# Redesigning a Nanobody Against an Rrf2 Family Transcriptional Regulator, Mutation by Mutation

The target was an Rrf2 family transcriptional regulator, and the sequence used may be only one domain of it. The binder was a nanobody, a single antibody domain that usually makes most of its contacts through three loops, CDR1, CDR2 and CDR3. Residues are numbered sequentially along each chain, not by an antibody scheme.

Target sequence: MKKISSRFSMAVHILSLIALSPSSSTSDVIAGSVQTNPVIIRRIIGQLKKAGLVGVRAGVGGTYLLKELDEITLLDLYKAVEVVEDDELFNFHDHPNPKCPVGANIESVFRTKMLQAQSAMEQELAQVTLDQLVSELTEKMAHK

Starting binder sequence: EVQLVESGGGLVQAGGSLRLSCVASGISVENRIYAWYRQPPGNERDWVATIGPSSTLYADSVKGRFTVSRDNAKNTLYLQMNSLEPEDTATYYCWDIRKQIWGQGTLVTVSS

Structures and binding outcomes alike were computed; no measured affinity stands behind any of them.

The starting design had no reliable modelled placement on the target, so its contacts could not be read residue by residue. Its CDR3 carried the stretch Asp96-Ile97-Arg98-Lys99-Gln100, with two positive charges and a neutral polar residue. Its CDR2 held the small run Gly52-Pro53-Ser54-Ser55-Thr56. Each step below applied one mutation to the best design so far, and a mutation was carried forward only if binding was predicted to improve.

## 1. Q100L

The first mutation replaced Gln100, near the end of the binder's CDR3, with leucine. This exchanged a polar side chain for a greasy one of similar size. What Gln100 touched beforehand was unknown, because the starting pose was unreliable.

Following Q100L, the complex with the target was predicted to be less stable, and the starting design was kept. The variant had no dependable pose either, so no contacts explain the result. Leucine's inability to hydrogen-bond may have counted against it, but that is only an inference.

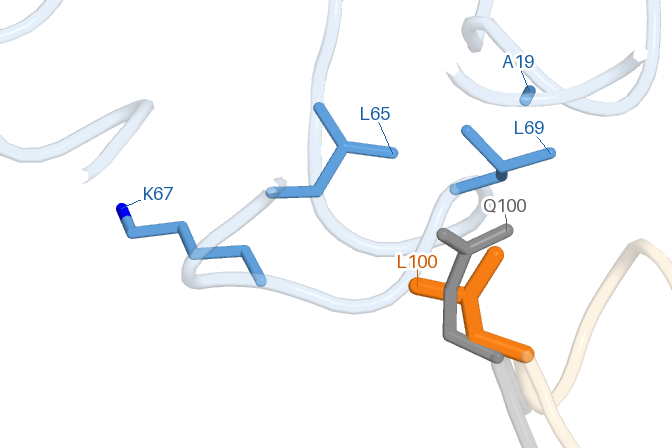
Close-up of Q100L, with the old side chain in gray, the new one in orange and the target's Ala19, Leu65, Lys67 and Leu69 in blue. The close-ups each come from a single predicted structure, whose polar contacts are dashed; the description keeps to bonds found in a majority of the models.

## 2. S55R

Ser55 sits in the binder's CDR2. This mutation turned a small, neutral side chain into a long, positively charged one. As before, the contacts of the original residue could not be stated with confidence.

The S55R form of the binder was predicted to grip the target less tightly, so the starting design remained the best so far. Again the model gave no trustworthy pose, and the cause stays open.

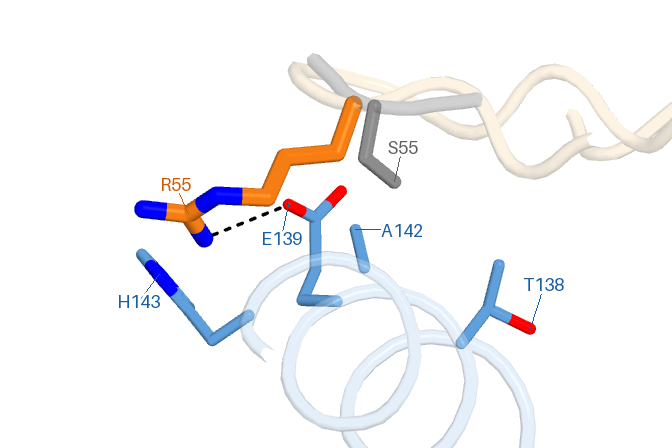
Close-up of S55R, with the target's Thr138, Glu139, Ala142 and His143 drawn.

## 3. Q100E

This step returned to position 100 in CDR3, replacing Gln100 with glutamate. The two side chains are nearly the same size, so the main change was a new negative charge.

The predicted binding outcome for Q100E, with the best design so far as the point of comparison, was a loss. The mutation was dropped. No reliable pose emerged, and although the added charge is the obvious suspect, the model does not show what it met.

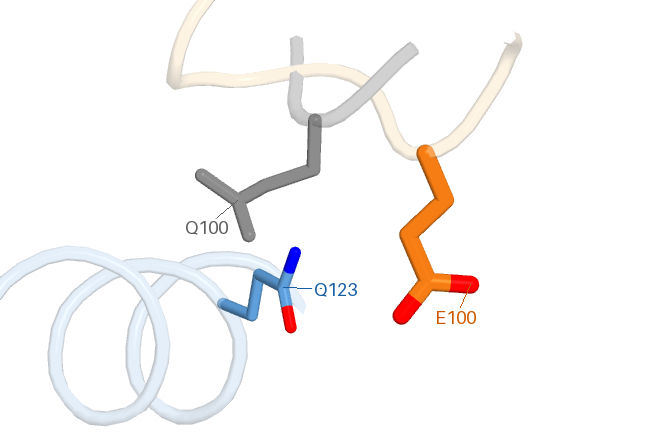
Close-up of Q100E, with the old binder laid onto the new pose and the target's Gln123 drawn.

## 4. R98T

Arg98 lies in the middle of the binder's CDR3. Threonine is much shorter, and it is polar but uncharged. The arginine's own contacts were unknown.

Binding after R98T was predicted to be stronger, and the mutation was carried forward. A readable interface now appeared. Thr98 shared a backbone-to-backbone hydrogen bond with the target's Leu69, its side chain hydrogen-bonded to Asp131, and it lay against Asp70 and Asp131. On charge alone, arginine might seem the better neighbor for two aspartates, so a compact polar residue may simply suit this spot better. Without a reliable pose for the arginine form, that remains a guess.

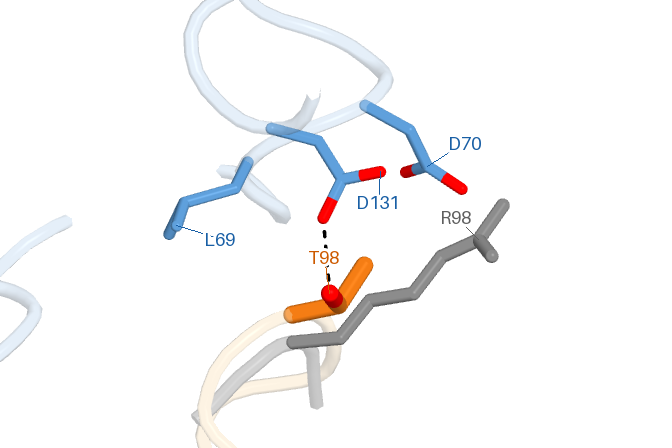
Close-up of R98T, with the target's Leu69, Asp70 and Asp131 drawn.

## 5. G52R

Gly52, in CDR2, has no side chain beyond a hydrogen. In the best design so far it made only slight contact with the target's Thr138 and Glu139, which lie on a helix. The mutation put a long, positively charged arginine there.

Following G52R, the complex with the target was predicted to be much less stable, and the mutation was rejected. The confident placement vanished as well. A positive charge should be welcome near Glu139, so the likelier problem is the bulk of arginine where glycine had been.

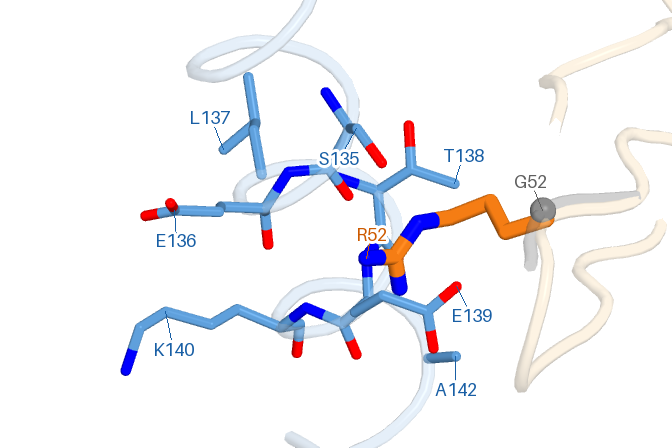
Close-up of G52R, with the variant laid onto the earlier design's pose and the target's Ser135 to Ala142 region drawn.

## 6. S55Y

With a pose now available, Ser55 in CDR2 could be seen hydrogen-bonding to the target's Glu139. S55Y replaced it with a large aromatic side chain that still carries a hydroxyl group.

The S55Y form of the binder was predicted to grip the target just as tightly, so the best design so far did not change. Tyr55 hydrogen-bonded to the backbone of Ser135 and to Thr138, and it packed against Thr138, Glu139 and Ala142. Elsewhere, the binder's Ile33 lost its packing on Val134, and Lys99 lost its salt bridge with Asp70. The new contacts were probably offset by those losses.

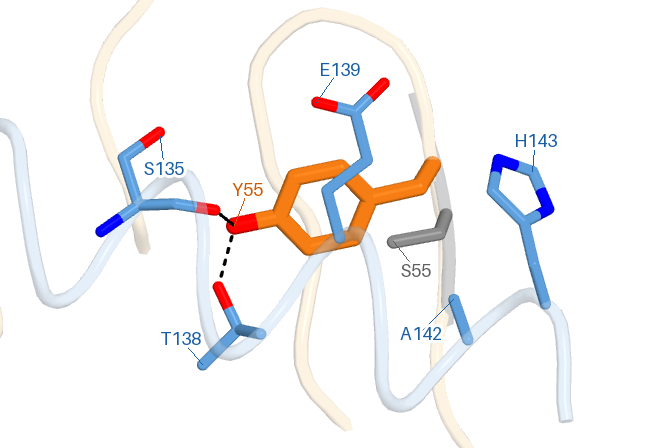
Close-up of S55Y, with the target's Ser135, Thr138, Glu139, Ala142 and His143 drawn.

## 7. S55D

The same serine, with its hydrogen bond to the target's Glu139, was next changed to aspartate. The side chain stayed small but gained a negative charge.

The predicted binding outcome for S55D, with the best design so far as the point of comparison, was a loss, and Ser55 was retained. Asp55 packed on Ala142 and hydrogen-bonded to His143, but its contact with Glu139 was gone. Repulsion between two negative charges is a reasonable explanation.

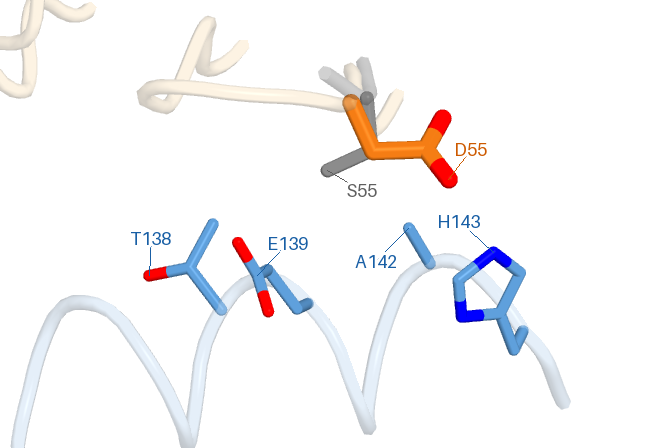
Close-up of S55D, with the target's Thr138, Glu139, Ala142 and His143 drawn.

## 8. S55T

Threonine keeps serine's hydroxyl group and adds one methyl group, so S55T was a gentle test of the same spot. The residue being replaced still hydrogen-bonded to the target's Glu139.

Binding after S55T was predicted to be weaker, and the mutation was not kept. Thr55 packed on Glu139 and Ala142 but no longer made the hydrogen bond. Losing that bond without a polar replacement may be what hurt; the tyrosine variant had lost it too, but had formed others.

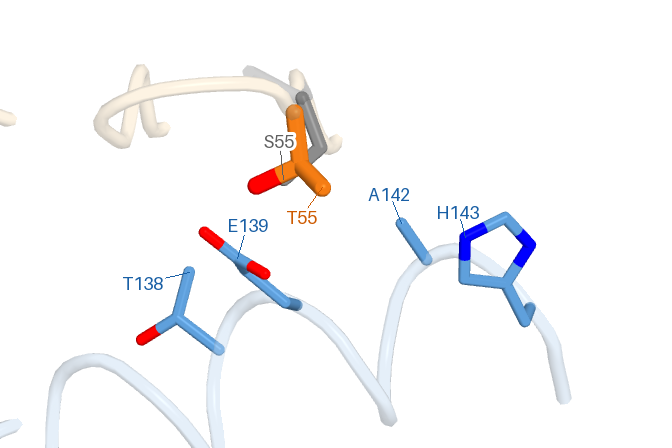
Close-up of S55T, with the target's Thr138, Glu139, Ala142 and His143 drawn.

## 9. Q100R

Gln100 could now be placed: this CDR3 residue packed against the target's Leu65 and Leu69. Q100R made the side chain longer and positively charged.

Following Q100R, the complex with the target was predicted to be more stable, and the mutation was carried forward. The arginine side chain hydrogen-bonded to the backbone of Ala19 and Ser21 while packing on Ala19 and Leu65. Nearby, the binder's Trp95 gained packing on Leu20 and Ser21, and Thr98 gained packing on Leu69. Tyr37 lost a hydrogen bond to the backbone of Leu20. The likely advantage is arginine's length combined with its capacity for several hydrogen bonds.

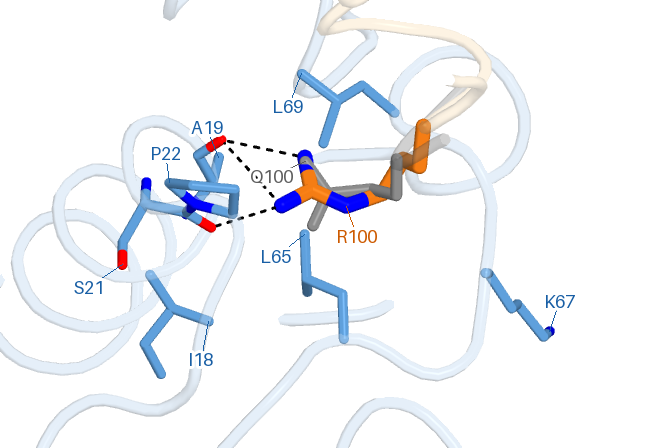
Close-up of Q100R, with the target's Ile18, Ala19, Ser21, Pro22, Leu65, Lys67 and Leu69 drawn.

## 10. I33M

Ile33, in the binder's CDR1, packed on the target's Val134 and Ser135. Methionine is also greasy, but it is unbranched and more flexible.

The I33M form of the binder was predicted to grip the target more tightly, and it became the best design so far. Met33 packed on the same two residues, Val134 and Ser135. The listed contacts therefore do not explain the gain; a better fit of the flexible side chain is possible but unproven.

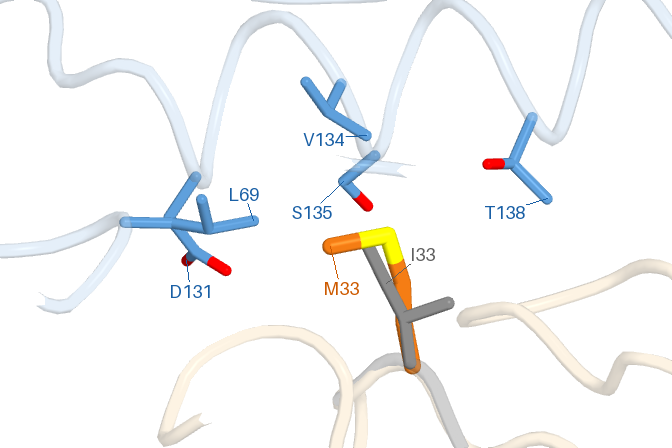
Close-up of I33M, with the target's Leu69, Asp131, Val134, Ser135 and Thr138 drawn.

## 11. S55R

This mutation had been tried on the starting design, and now it was applied to a binder with a readable interface. Here Ser55 hydrogen-bonded to the target's Glu139 through both its backbone and its side chain, and also packed against it.

The predicted binding outcome for S55R, with the best design so far as the point of comparison, was a large loss. Ser55 stayed. Arg55 formed salt bridges with Asp87 and Glu122, different residues from those the serine had touched, and Lys99 lost its packing on Glu68. The arginine's charge may have favored this other acidic pair at the expense of the original contacts.

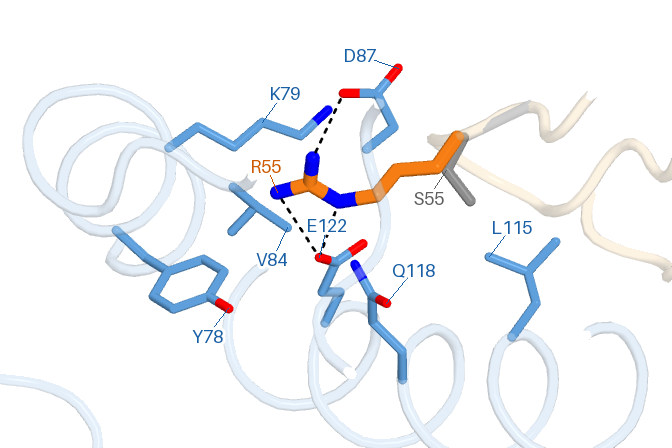
Close-up of S55R, with the old binder laid onto the new pose and the target's Asp87 and Glu122 among the residues drawn.

## 12. T56L

Thr56, the next residue along CDR2, only grazed the target's Ala142. Leucine offered a larger, fully greasy side chain.

Binding after T56L was predicted to be about the same, so threonine was kept. Leu56 made the same marginal contact with Ala142, while the binder's Pro53 lost its packing on Glu139. Position 56 probably lies too near the edge of the interface for its side chain to matter much.

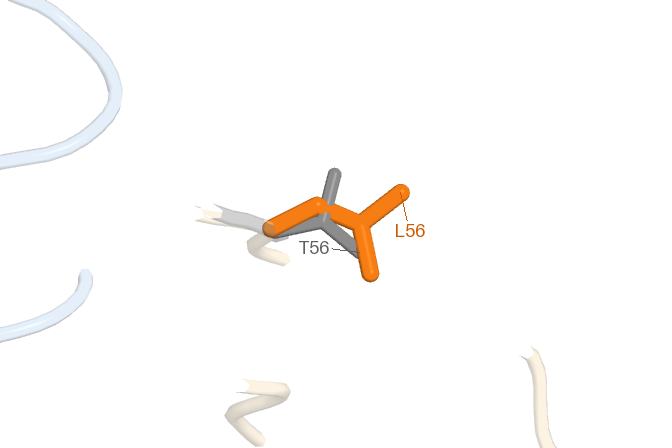
Close-up of T56L, in which no target residue is close enough to be drawn.

## 13. R100Q

This step reversed an earlier mutation, now with Met33 present. Arg100 was hydrogen-bonding to the backbone of the target's Ala19 and Ser21 and packing on Ala19 and Leu65.

Following R100Q, the complex with the target was predicted to be less stable, and Arg100 was retained. Gln100 went back to packing on Leu65 and Leu69. The binder's Arg45 gained a backbone hydrogen bond to Ser23, and Ile97 gained packing on Leu20, but Ser55 lost its packing on Glu139 and Thr98 its packing on Leu69. Arginine was thus favored over glutamine with either isoleucine or methionine at position 33, plausibly because of its backbone hydrogen bonds.

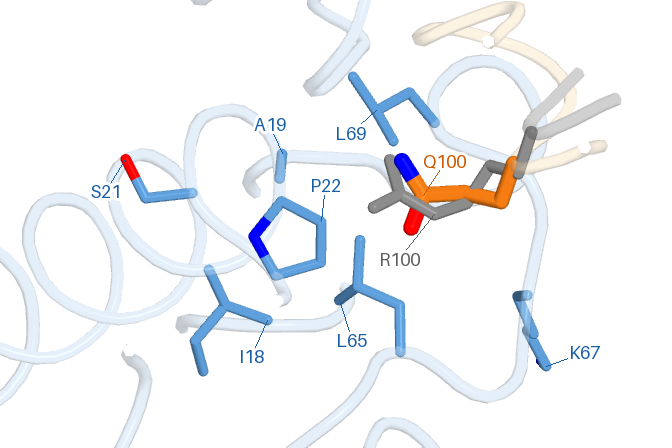
Close-up of R100Q, with the target's Ile18, Ala19, Ser21, Pro22, Leu65, Lys67 and Leu69 drawn.

## 14. G52N

Gly52 still made only slight contact with the target's Thr138 and Glu139. Asparagine brought a modest, uncharged polar side chain to the place where arginine had been tried before.

The G52N form of the binder was predicted to grip the target about as tightly, and glycine was kept. Asn52 hydrogen-bonded to both the backbone and the side chain of Thr138 and packed on Thr138 and Glu139. In exchange, Pro53 and Ser55 lost their packing on Glu139. Gains and losses probably balanced.

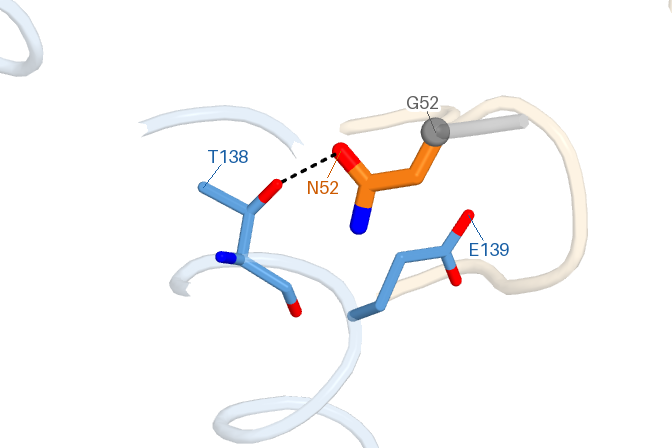
Close-up of G52N, with the target's Thr138 and Glu139 drawn.

## 15. S54E

Ser54 in CDR2 hydrogen-bonded to the target's Glu139 through both its backbone and its side chain. S54E swapped that side chain for a longer, negatively charged one.

The predicted binding outcome for S54E, with the best design so far as the point of comparison, was a wash, and the mutation was not carried forward. The backbone hydrogen bond to Glu139 survived, but the new glutamate sat close to that like-charged residue. The surviving bond may have helped to limit the cost of the repulsion.

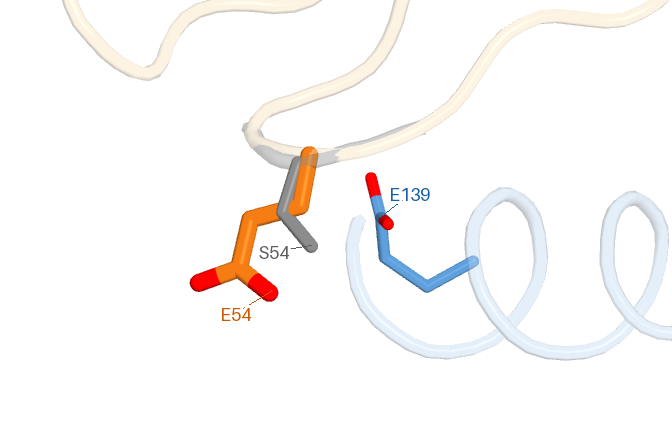
Close-up of S54E, with the target's Glu139 drawn.

## 16. S54I

The same serine, with the same pair of hydrogen bonds to the target's Glu139, was then replaced by isoleucine, which is greasy and cannot hydrogen-bond through its side chain.

Binding after S54I was predicted to be about the same, and Ser54 remained. Ile54 kept the backbone hydrogen bond and lost the side-chain one, and neighboring Ser55 lost its packing on Glu139. The side chain at 54 therefore seems to contribute little to the prediction.

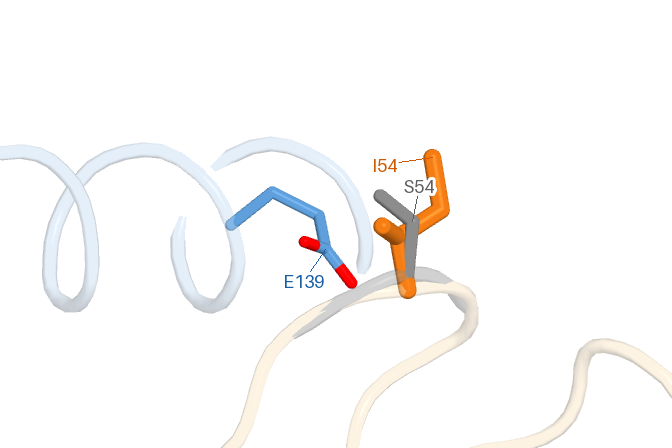
Close-up of S54I, with the target's Glu139 drawn.

## The best design overall

The best design overall carried R98T + Q100R + I33M. It was predicted to bind far better than the starting design, with a confident modelled interface.

Final binder sequence: EVQLVESGGGLVQAGGSLRLSCVASGISVENRMYAWYRQPPGNERDWVATIGPSSTLYADSVKGRFTVSRDNAKNTLYLQMNSLEPEDTATYYCWDITKRIWGQGTLVTVSS

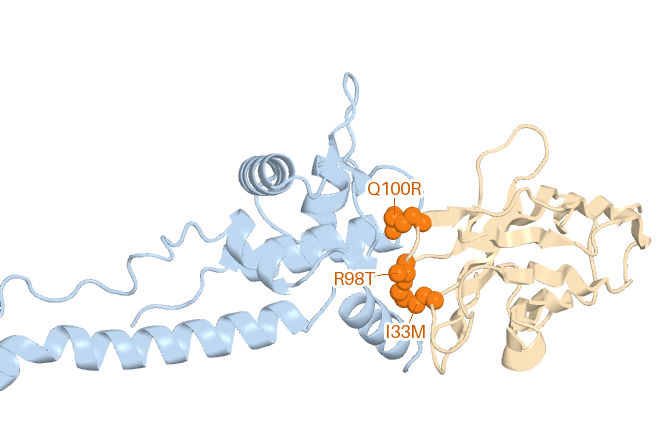
The whole final complex, with the target in pale blue, the binder in pale orange and the side chains that differ from the start as orange spheres.

## What this target wants from a binder

The modelled site has three neighboring parts: the turn from Ala19 to Pro22, the stretch from Leu65 to Asp70, and the helix from Asp131 to Ala142. It mixes greasy patches with acidic residues.

In CDR3, the predictions favor arginine at position 100, where it can reach the backbone of Ala19 and Ser21. Glutamine was weaker there in two backgrounds; leucine and glutamate were worse than glutamine, though only in the starting design. At 98, small, polar threonine was favored over arginine beside Asp70 and Asp131. Lys99 forms salt bridges with Glu68 and Asp70, and Trp95 packs on Leu20, Ser21 and Pro22. Both look worth keeping, although neither was mutated.

In CDR1, position 33 calls for a greasy side chain against Val134 and Ser135, with methionine favored over isoleucine for reasons the contacts do not reveal.

In CDR2, position 55 faces Glu139 and is demanding: serine is favored, tyrosine is a predicted equal, and threonine, aspartate and arginine are worse. Position 54 tolerates varied side chains while its backbone bonds to Glu139, and 56 matters little. Position 52 accepts glycine or asparagine, but not arginine.

The broader lesson is that an acidic surface does not reward positive charge everywhere. The predictions favor arginine at 100 and disfavor it at 52, 55 and 98, so size and position must be weighed along with charge.